# Varying a nanobody against a bacterial (2Fe-2S)-binding protein

The target is a bacterial (2Fe-2S)-binding protein: MPKLTVEGVGEFEVPAGKRLVLALVDEAGVDQLHACGGKAACTTCKVEFVSGEPDQMTEAEKRVLAAKGLSGVRLSCQIACDADLAVRCVSRFAGSGRKNAGTRPGDAIDPPPAWTTKG

The starting binder is a nanobody: ELQLVESGGGLVQAGGSLTVSCAASGRDFEEFNMAWSRQAPGKERELVAGINFIGGPRYADTVKGRFTISRDNAKNTLYLQMNSLKPEDTAMYYCAANERGDPTKPEAYDYWGQGTQVTVSG

The predicted pose of the binder on its target:
Amino acid sequence: MPKLTVEGVGEFEVPAGKRLVLALVDEAGVDQLHACGGKAACTTCKVEFVSGEPDQMTEAEKRVLAAKGLSGVRLSCQIACDADLAVRCVSRFAGSGRKNAGTRPGDAIDPPPAWTTKG
Amino acid sequence: ELQLVESGGGLVQAGGSLTVSCAASGRDFEEFNMAWSRQAPGKERELVAGINFIGGPRYADTVKGRFTISRDNAKNTLYLQMNSLKPEDTAMYYCAANERGDPTKPEAYDYWGQGTQVTVSG
Repeated sequence: MPKLTVEGVGEFEVPAGKRLVLALVDEAGVDQLHACGGKAACTTCKVEFVSGEPDQMTEAEKRVLAAKGLSGVRLSCQIACDADLAVRCVSRFAGSGRKNAGTRPGDAIDPPPAWTTKG
Repeated sequence: ELQLVESGGGLVQAGGSLTVSCAASGRDFEEFNMAWSRQAPGKERELVAGINFIGGPRYADTVKGRFTISRDNAKNTLYLQMNSLKPEDTAMYYCAANERGDPTKPEAYDYWGQGTQVTVSG
């Protein structure tokens, strides 16, 4: 099972292929924001990688990051836990002023992934 | 407070085309996921097209290939180009917005316009 390390929270064994956003909520118990329900229609699922950042990303993720000029972050709803990962949660419900963290994301990456590389 | 006003509805013959527009004011339009919903007499409201805050579109199967959603953030305007119209497309068309919530859930849309009527004859 891949290991998910969340800085300041702990280390967790997670099912291979699980969406990172779900692993943060389920295994790590973090109040990770996912306002759009993991549909690449917001940026609230963003995380910073400490180690293990995948070279690949979905076209949907790439477009959102580019459109918003975001660097140094990834969208956890667009990442599957296929290897050991270490991340920092930088977008949390506590202190956000939001009414909830968002619709729980489905098990599969949405929109259906079209894979590309960073940069 | 985001305000939404639809226009451009009317009567059109089957097979024809029509564009409806939605003017937004009062808030930063570019921060919203936008959608068109429709309601025909005796039917439930249906999301037919959505466009997220960065321009990514989604379509209901019933309109895919015939309708095109677009947005012009400089003009604070949402558009729906409807081609190959059928009598079953007859409905009141509503503009809707959510503040980066789930674009597939009607309950995520907090702002709604008053609607514009589209009637397809023949």

The site combines target loop residues, including Cys36, Lys39 to Cys42 and Asp110 to Pro112, with a helical face from Ala60 to Lys68. The binder's CDR1 and CDR2 loops reach both regions, while CDR3 gathers around target Lys39. Numbering is sequential along each chain, and residues below are the binder's unless marked as the target's.

Each round modifies the reference, the best design so far. All structures and binding effects are computed estimates that experiments would need to confirm.

## Round 1: Arg100→Ile and Asp102→Leu

According to the prediction, the variant with Arg100→Ile and Asp102→Leu binds far worse than the reference. Originally, Arg100 touches target Cys42 and Asp102 forms a salt bridge with target Lys39. The variant has no reliable placement. Losing the bridge may matter, but these CDR3 changes are not separated.

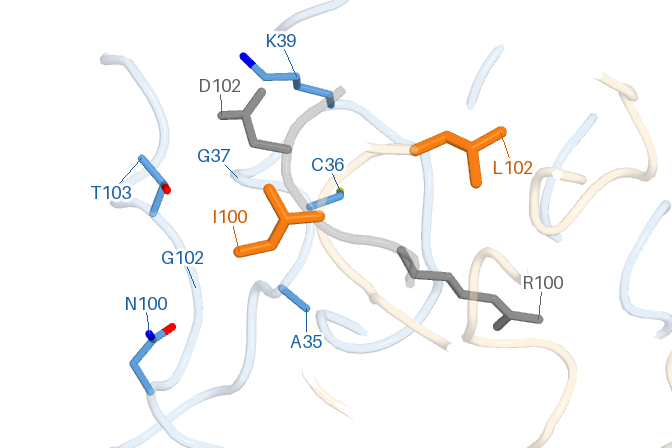
Arg100→Ile and Asp102→Leu, with old side chains gray, new ones orange, and target residues including Cys36, Lys39 and Thr103 blue. Dashes in these pictures mark polar contacts in a single prediction; the text goes by what most predictions agree on, which may be fewer bonds.

## Round 2: Arg100→Leu and Pro103→Asp

Once Arg100→Leu and Pro103→Asp are made, the binder is expected to grip more loosely than the reference. Pro103 rests against target Lys39 and Ala41, and its ring may stiffen CDR3. The new contacts are uncertain, and either change could be responsible.

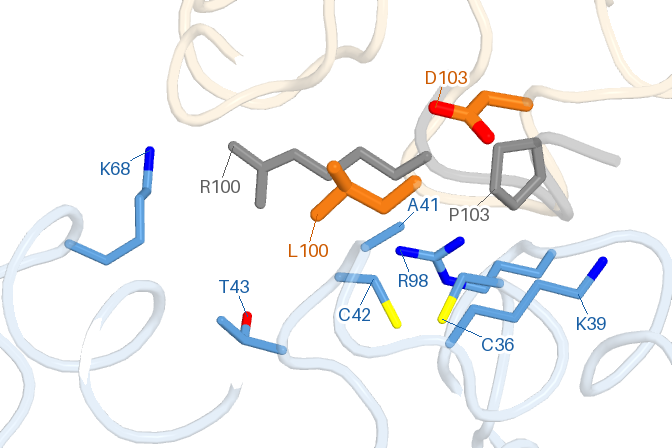
Arg100→Leu and Pro103→Asp with target Lys39, Ala41 and Cys42.

## Round 3: Phe53→Thr

Phe53→Thr renders the binder far less potent in predicted binding. In CDR2, Phe53 spans loop and helix, touching target Ala41, Cys42 and Lys68. The variant's position is unresolved, but threonine is probably too small to cover that gap.

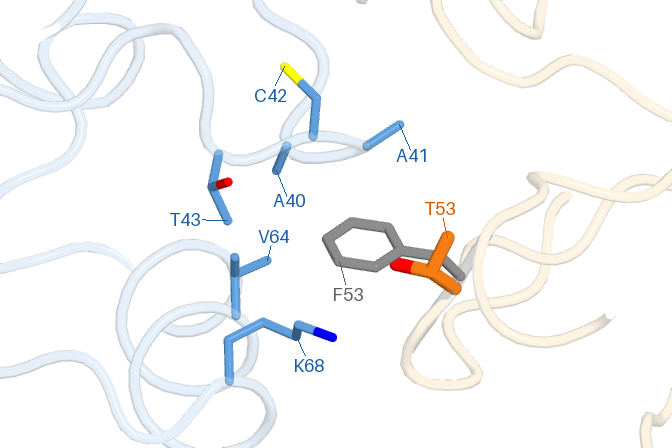
Phe53→Thr overlaid on the reference pose, with target Ala41, Cys42 and Lys68.

## Round 4: Asp102→Tyr

Carrying Asp102→Tyr, the binder is greatly impaired in computed binding. Besides pairing with target Lys39, Asp102 fits against target Cys36 and Thr103. No dependable pose emerges with tyrosine, which lacks the charge and may be too bulky.

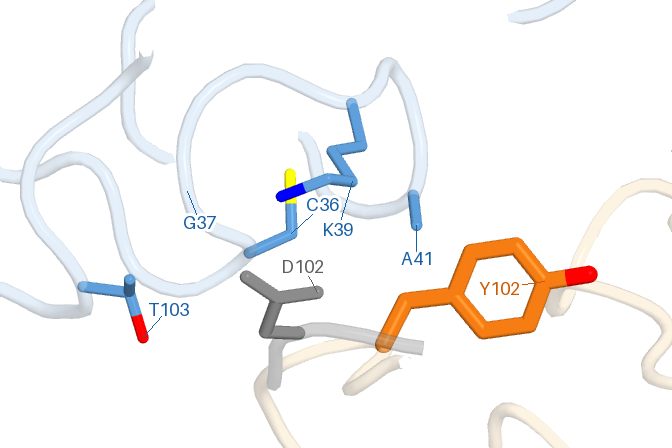
Asp102→Tyr overlaid on the reference pose, with target Cys36, Lys39 and Thr103.

## Round 5: Gly56→Tyr

Relative to the reference, Gly56→Tyr is predicted to bind far better. Glycine makes no lasting contact from this CDR2 position, whereas tyrosine lies against target Pro111. Aromatic rings pack well on proline, which plausibly explains the gain.

Elsewhere, Asn33 gains packing on target Ala41, and Phe53 on target Val64 and Ala67. Asn52, Ile54 and Arg100 lose packing on target Ala41, Ala67 and Cys42, respectively. This variant becomes the reference.

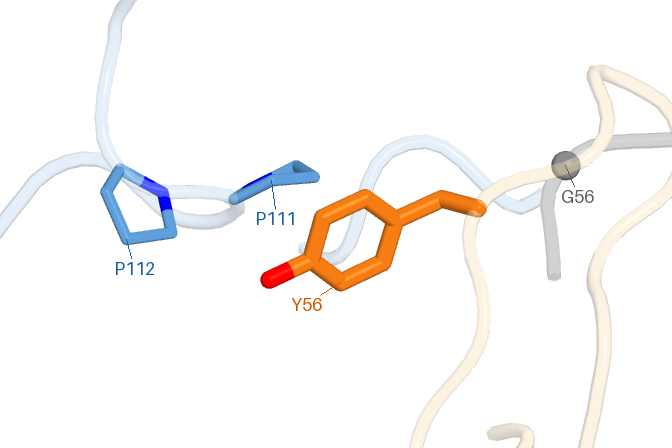
Gly56→Tyr with target Pro111 and Pro112.

## Round 6: Phe53→Leu

With Phe53→Leu in place, the binder is predicted to fall far short of the new reference. Phenylalanine reaches target Ala41, Cys42, Val64, Ala67 and Lys68, while leucine keeps only Ala41. Hydrophobicity alone seems insufficient when the side chain misses the helix.

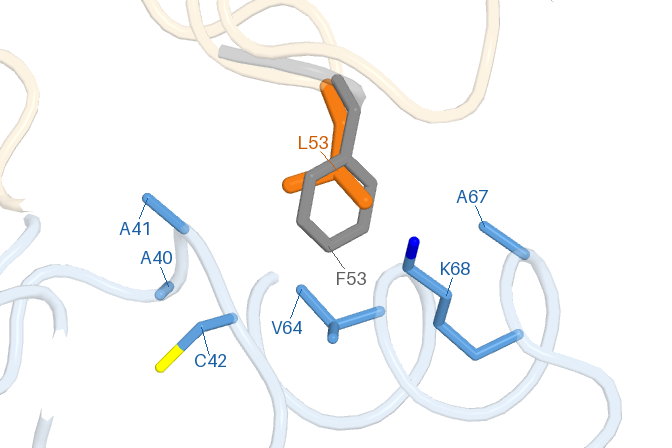
Phe53→Leu with target Ala41, Cys42, Val64, Ala67 and Lys68.

## Round 7: Asn33→Ala and Asn52→Ser

The prediction has the variant with Asn33→Ala and Asn52→Ser binding far worse than the reference. Asn33 in CDR1 hydrogen-bonds to the backbone of target Ala41, and Asn52 in CDR2 to that of target Ala40. Neither replacement holds a contact, probably for lack of reach, though their separate costs are unknown.

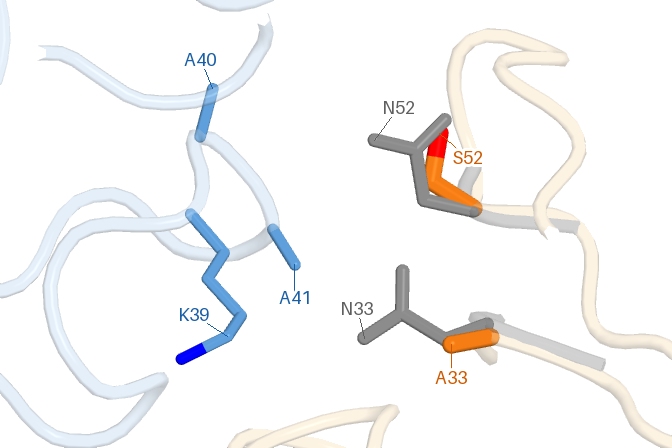
Asn33→Ala and Asn52→Ser with target Lys39, Ala40 and Ala41.

## Round 8: Asn33→Ser

After Asn33→Ser, the modelled grip is much looser than the reference's. The variant cannot be placed with confidence. Serine can form hydrogen bonds, but may be too short to reach the backbone of target Ala41 as asparagine does.

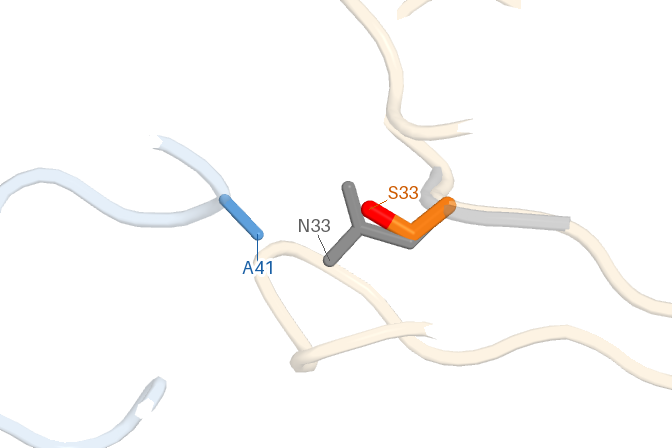
Asn33→Ser overlaid on the reference pose, with target Ala41.

## Round 9: Asn33→Ile

Asn33→Ile makes predicted binding far weaker. Isoleucine is close to asparagine in size, but its branched hydrocarbon side chain cannot hydrogen-bond to target Ala41. Although the new contacts are uncertain, this suggests that the amide itself matters.

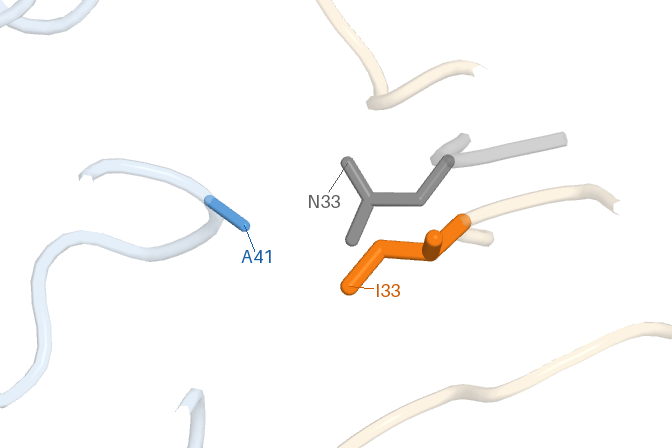
Asn33→Ile with target Ala41.

## Round 10: Ile54→Gln

With Ile54→Gln, computed binding is severely impaired. Ile54 in CDR2 sits against Ala60, Arg63 and Val64 of the target helix. Glutamine yields no trustworthy pose, and its polar tip presumably suits this carbon-rich surface poorly.

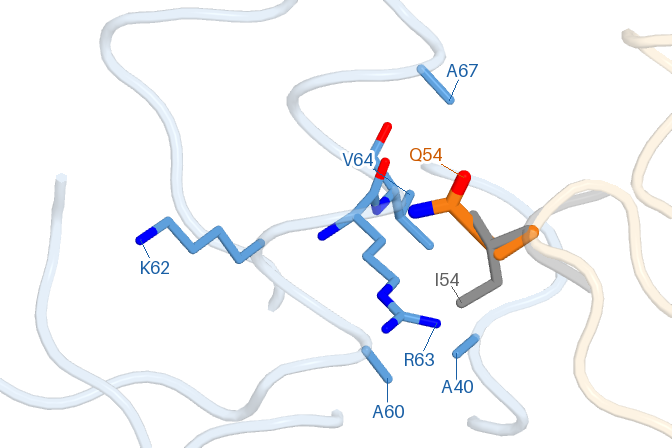
Ile54→Gln overlaid on the reference pose, with target Ala60, Arg63 and Val64.

## Round 11: Phe53→Met

Compared with the reference, Phe53→Met is expected to bind far worse. Methionine retains target Ala41, Cys42, Val64 and Lys68, losing only Ala67. The contacts hardly explain so large a drop; perhaps a flexible chain fills the space less well than a rigid ring.

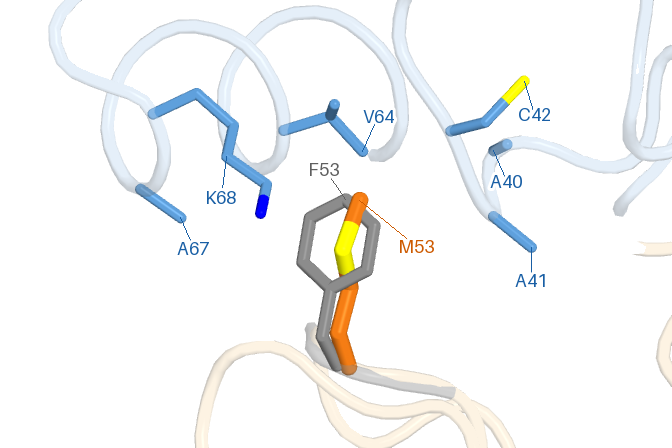
Phe53→Met with target Ala41, Cys42, Val64, Ala67 and Lys68.

## Round 12: Asn33→Ala and Arg100→Ile

With Asn33→Ala and Arg100→Ile in place, the modelled binder greatly underperforms the reference. Its placement is uncertain. Replacing Arg100 removes a positive charge near target Arg98, but any relief may be outweighed by losing Asn33's hydrogen bond.

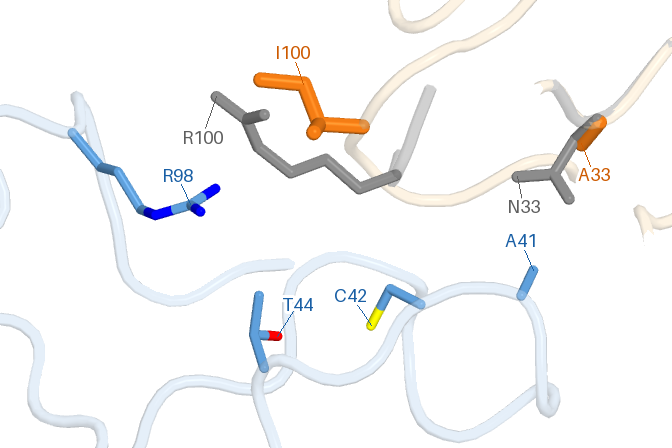
Asn33→Ala and Arg100→Ile overlaid on the reference pose, with target Ala41 and Arg98.

## Round 13: Ile54→Trp and Arg58→His

By prediction, the variant with Ile54→Trp and Arg58→His binds far worse than the reference. Arg58 in CDR2 touches target Lys39 and forms a salt bridge with target Asp110. Mostly neutral histidine may forfeit that bridge, and tryptophan may crowd the target helix, but no reliable pose supports either explanation.

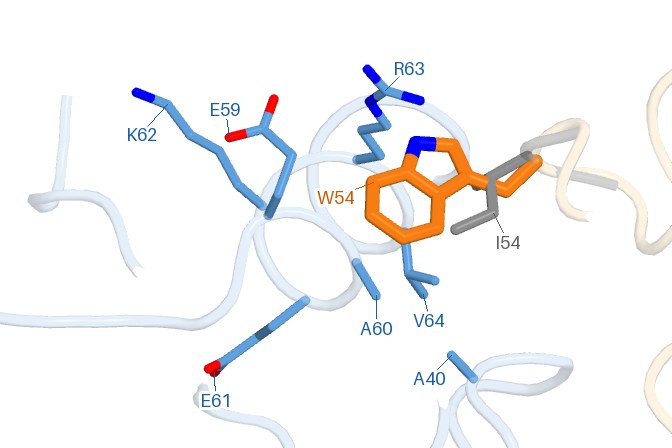
Ile54→Trp overlaid on the reference pose, with target Ala60, Arg63 and Val64.

## Round 14: Asn33→Tyr and Phe53→Tyr

Once Asn33→Tyr and Phe53→Tyr are made, the expected grip is far looser. Both original residues touch target Ala41, so enlarging them may overcrowd that spot. The new arrangement is unresolved, and the added hydroxyl at position 53 cannot be judged separately.

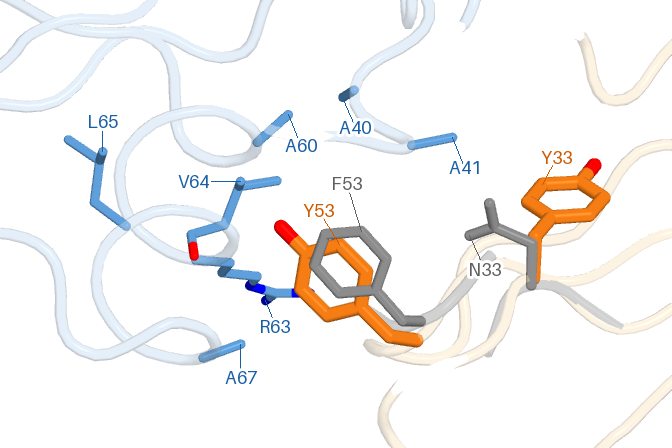
Asn33→Tyr and Phe53→Tyr overlaid on the reference pose, with target Ala41, Val64 and Ala67.

## Round 15: Arg100→Lys

Arg100→Lys leaves predicted binding about the same. Either side chain puts a positive charge near target Arg98, so the electrostatics probably change little. The reference keeps arginine.

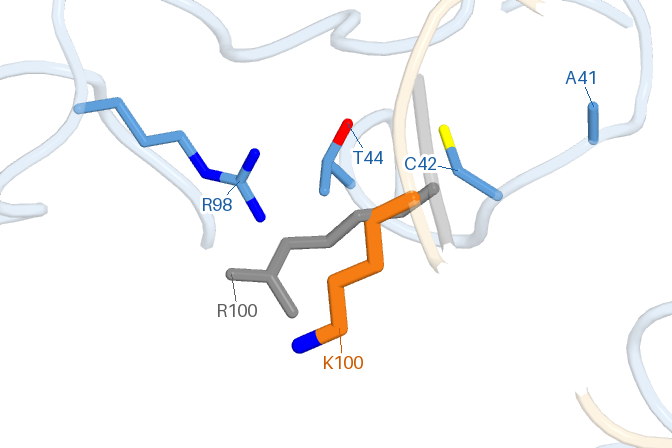
Arg100→Lys with target Cys42 and Arg98.

## Round 16: Arg58→Glu

Carrying Arg58→Glu, the binder is impaired in modelled binding. The salt bridge with target Asp110 gives way to neighboring negative charges, which likely repel. Phe53 also loses target Cys42, and new packing of Asn52 on target Ala41 and Tyr56 on target Ala60 apparently fails to compensate.

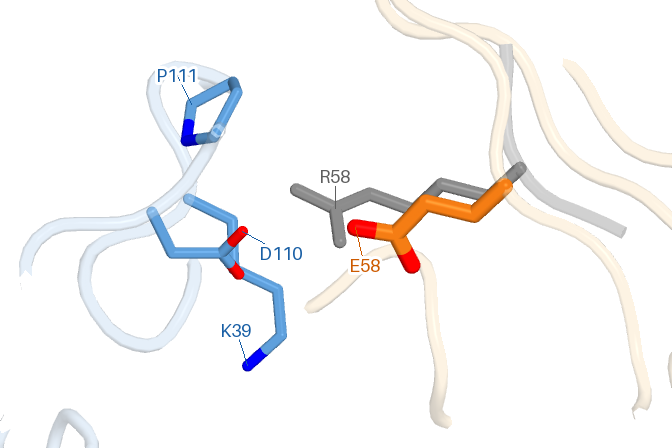
Arg58→Glu with target Lys39, Asp110 and Pro111.

## Round 17: Glu31→Leu and Phe32→Tyr

Relative to the reference, Glu31→Leu with Phe32→Tyr is predicted to bind better. Glu31, salt-bridged to target Lys68 in the starting design, only grazes it in the reference. Leucine brushes target Ala67 and Lys68, while neither residue at position 32 makes a stable contact. These contacts do not explain the gain, and neither CDR1 change can be credited alone. Both enter the reference.

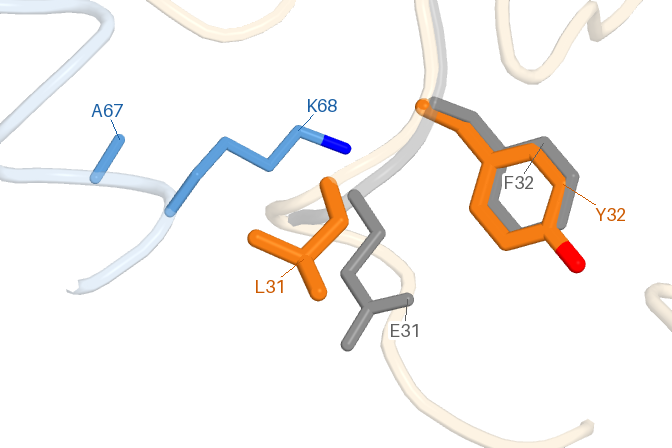
Glu31→Leu and Phe32→Tyr with target Ala67 and Lys68.

## Round 18: Ile54→Trp

With Ile54→Trp in place, the binder is computed to trail the reference by a wide margin. Tryptophan keeps target Ala60, Arg63 and Val64, adding packing and a hydrogen bond to the backbone at target Ala40. Hydrogen bonds also appear between Leu31's backbone and target Lys68, and between Arg58 and the backbone of target Lys39. The added contacts leave the loss unexplained, though fitting the large ring may introduce strain.

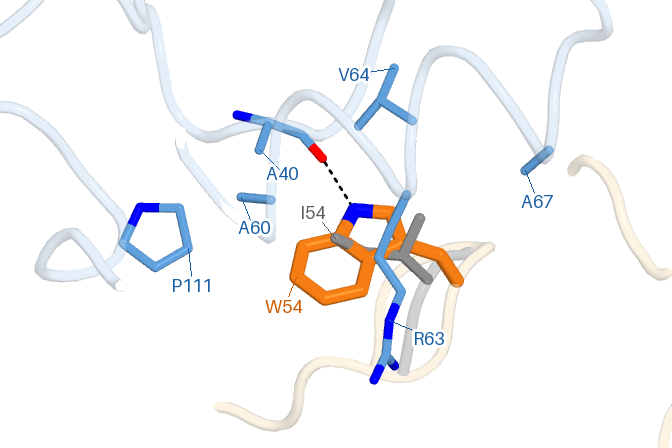
Ile54→Trp with target Ala40, Ala60, Arg63 and Val64.

## What this target wants from a binder

The best design combines Glu31→Leu, Phe32→Tyr and Gly56→Tyr. It has a confidently modelled interface and is predicted to bind far better than the start.

Its sequence is: ELQLVESGGGLVQAGGSLTVSCAASGRDFELYNMAWSRQAPGKERELVAGINFIGYPRYADTVKGRFTISRDNAKNTLYLQMNSLKPEDTAMYYCAANERGDPTKPEAYDYWGQGTQVTVSG

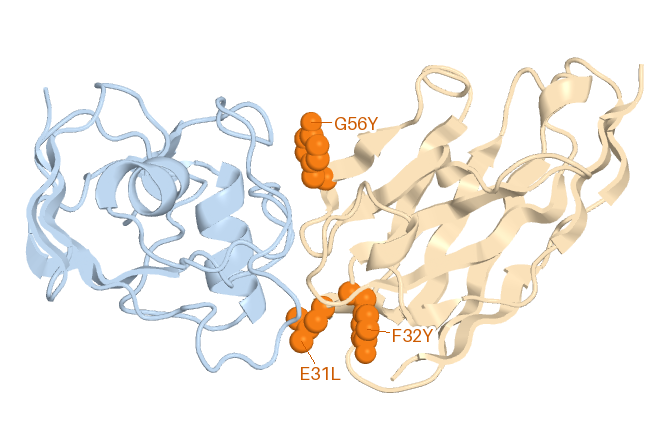
The final complex, with the target pale blue, the binder pale orange and side chains that differ from the start as orange spheres.

The predictions favor a CDR2 with tyrosine at 56 against target Pro111, phenylalanine at 53 between the target's loop and helix, and a compact hydrophobic isoleucine at 54. They also favor keeping Asn33 and Asn52 for hydrogen bonds to the target backbone, although only Asn33 is tested alone.

Around this core, the preferred charges are complementary: Arg58 for target Asp110, and Asp102 for target Lys39, which Pro103 and Thr104 also touch. Position 100 accepts arginine or lysine, and Leu31 and Tyr32 are favored as a pair.

The predictions argue against non-aromatic replacements at 53, glutamine or tryptophan at 54, losing the amide at 33, a negative charge at 58 and a bulky neutral residue at 102.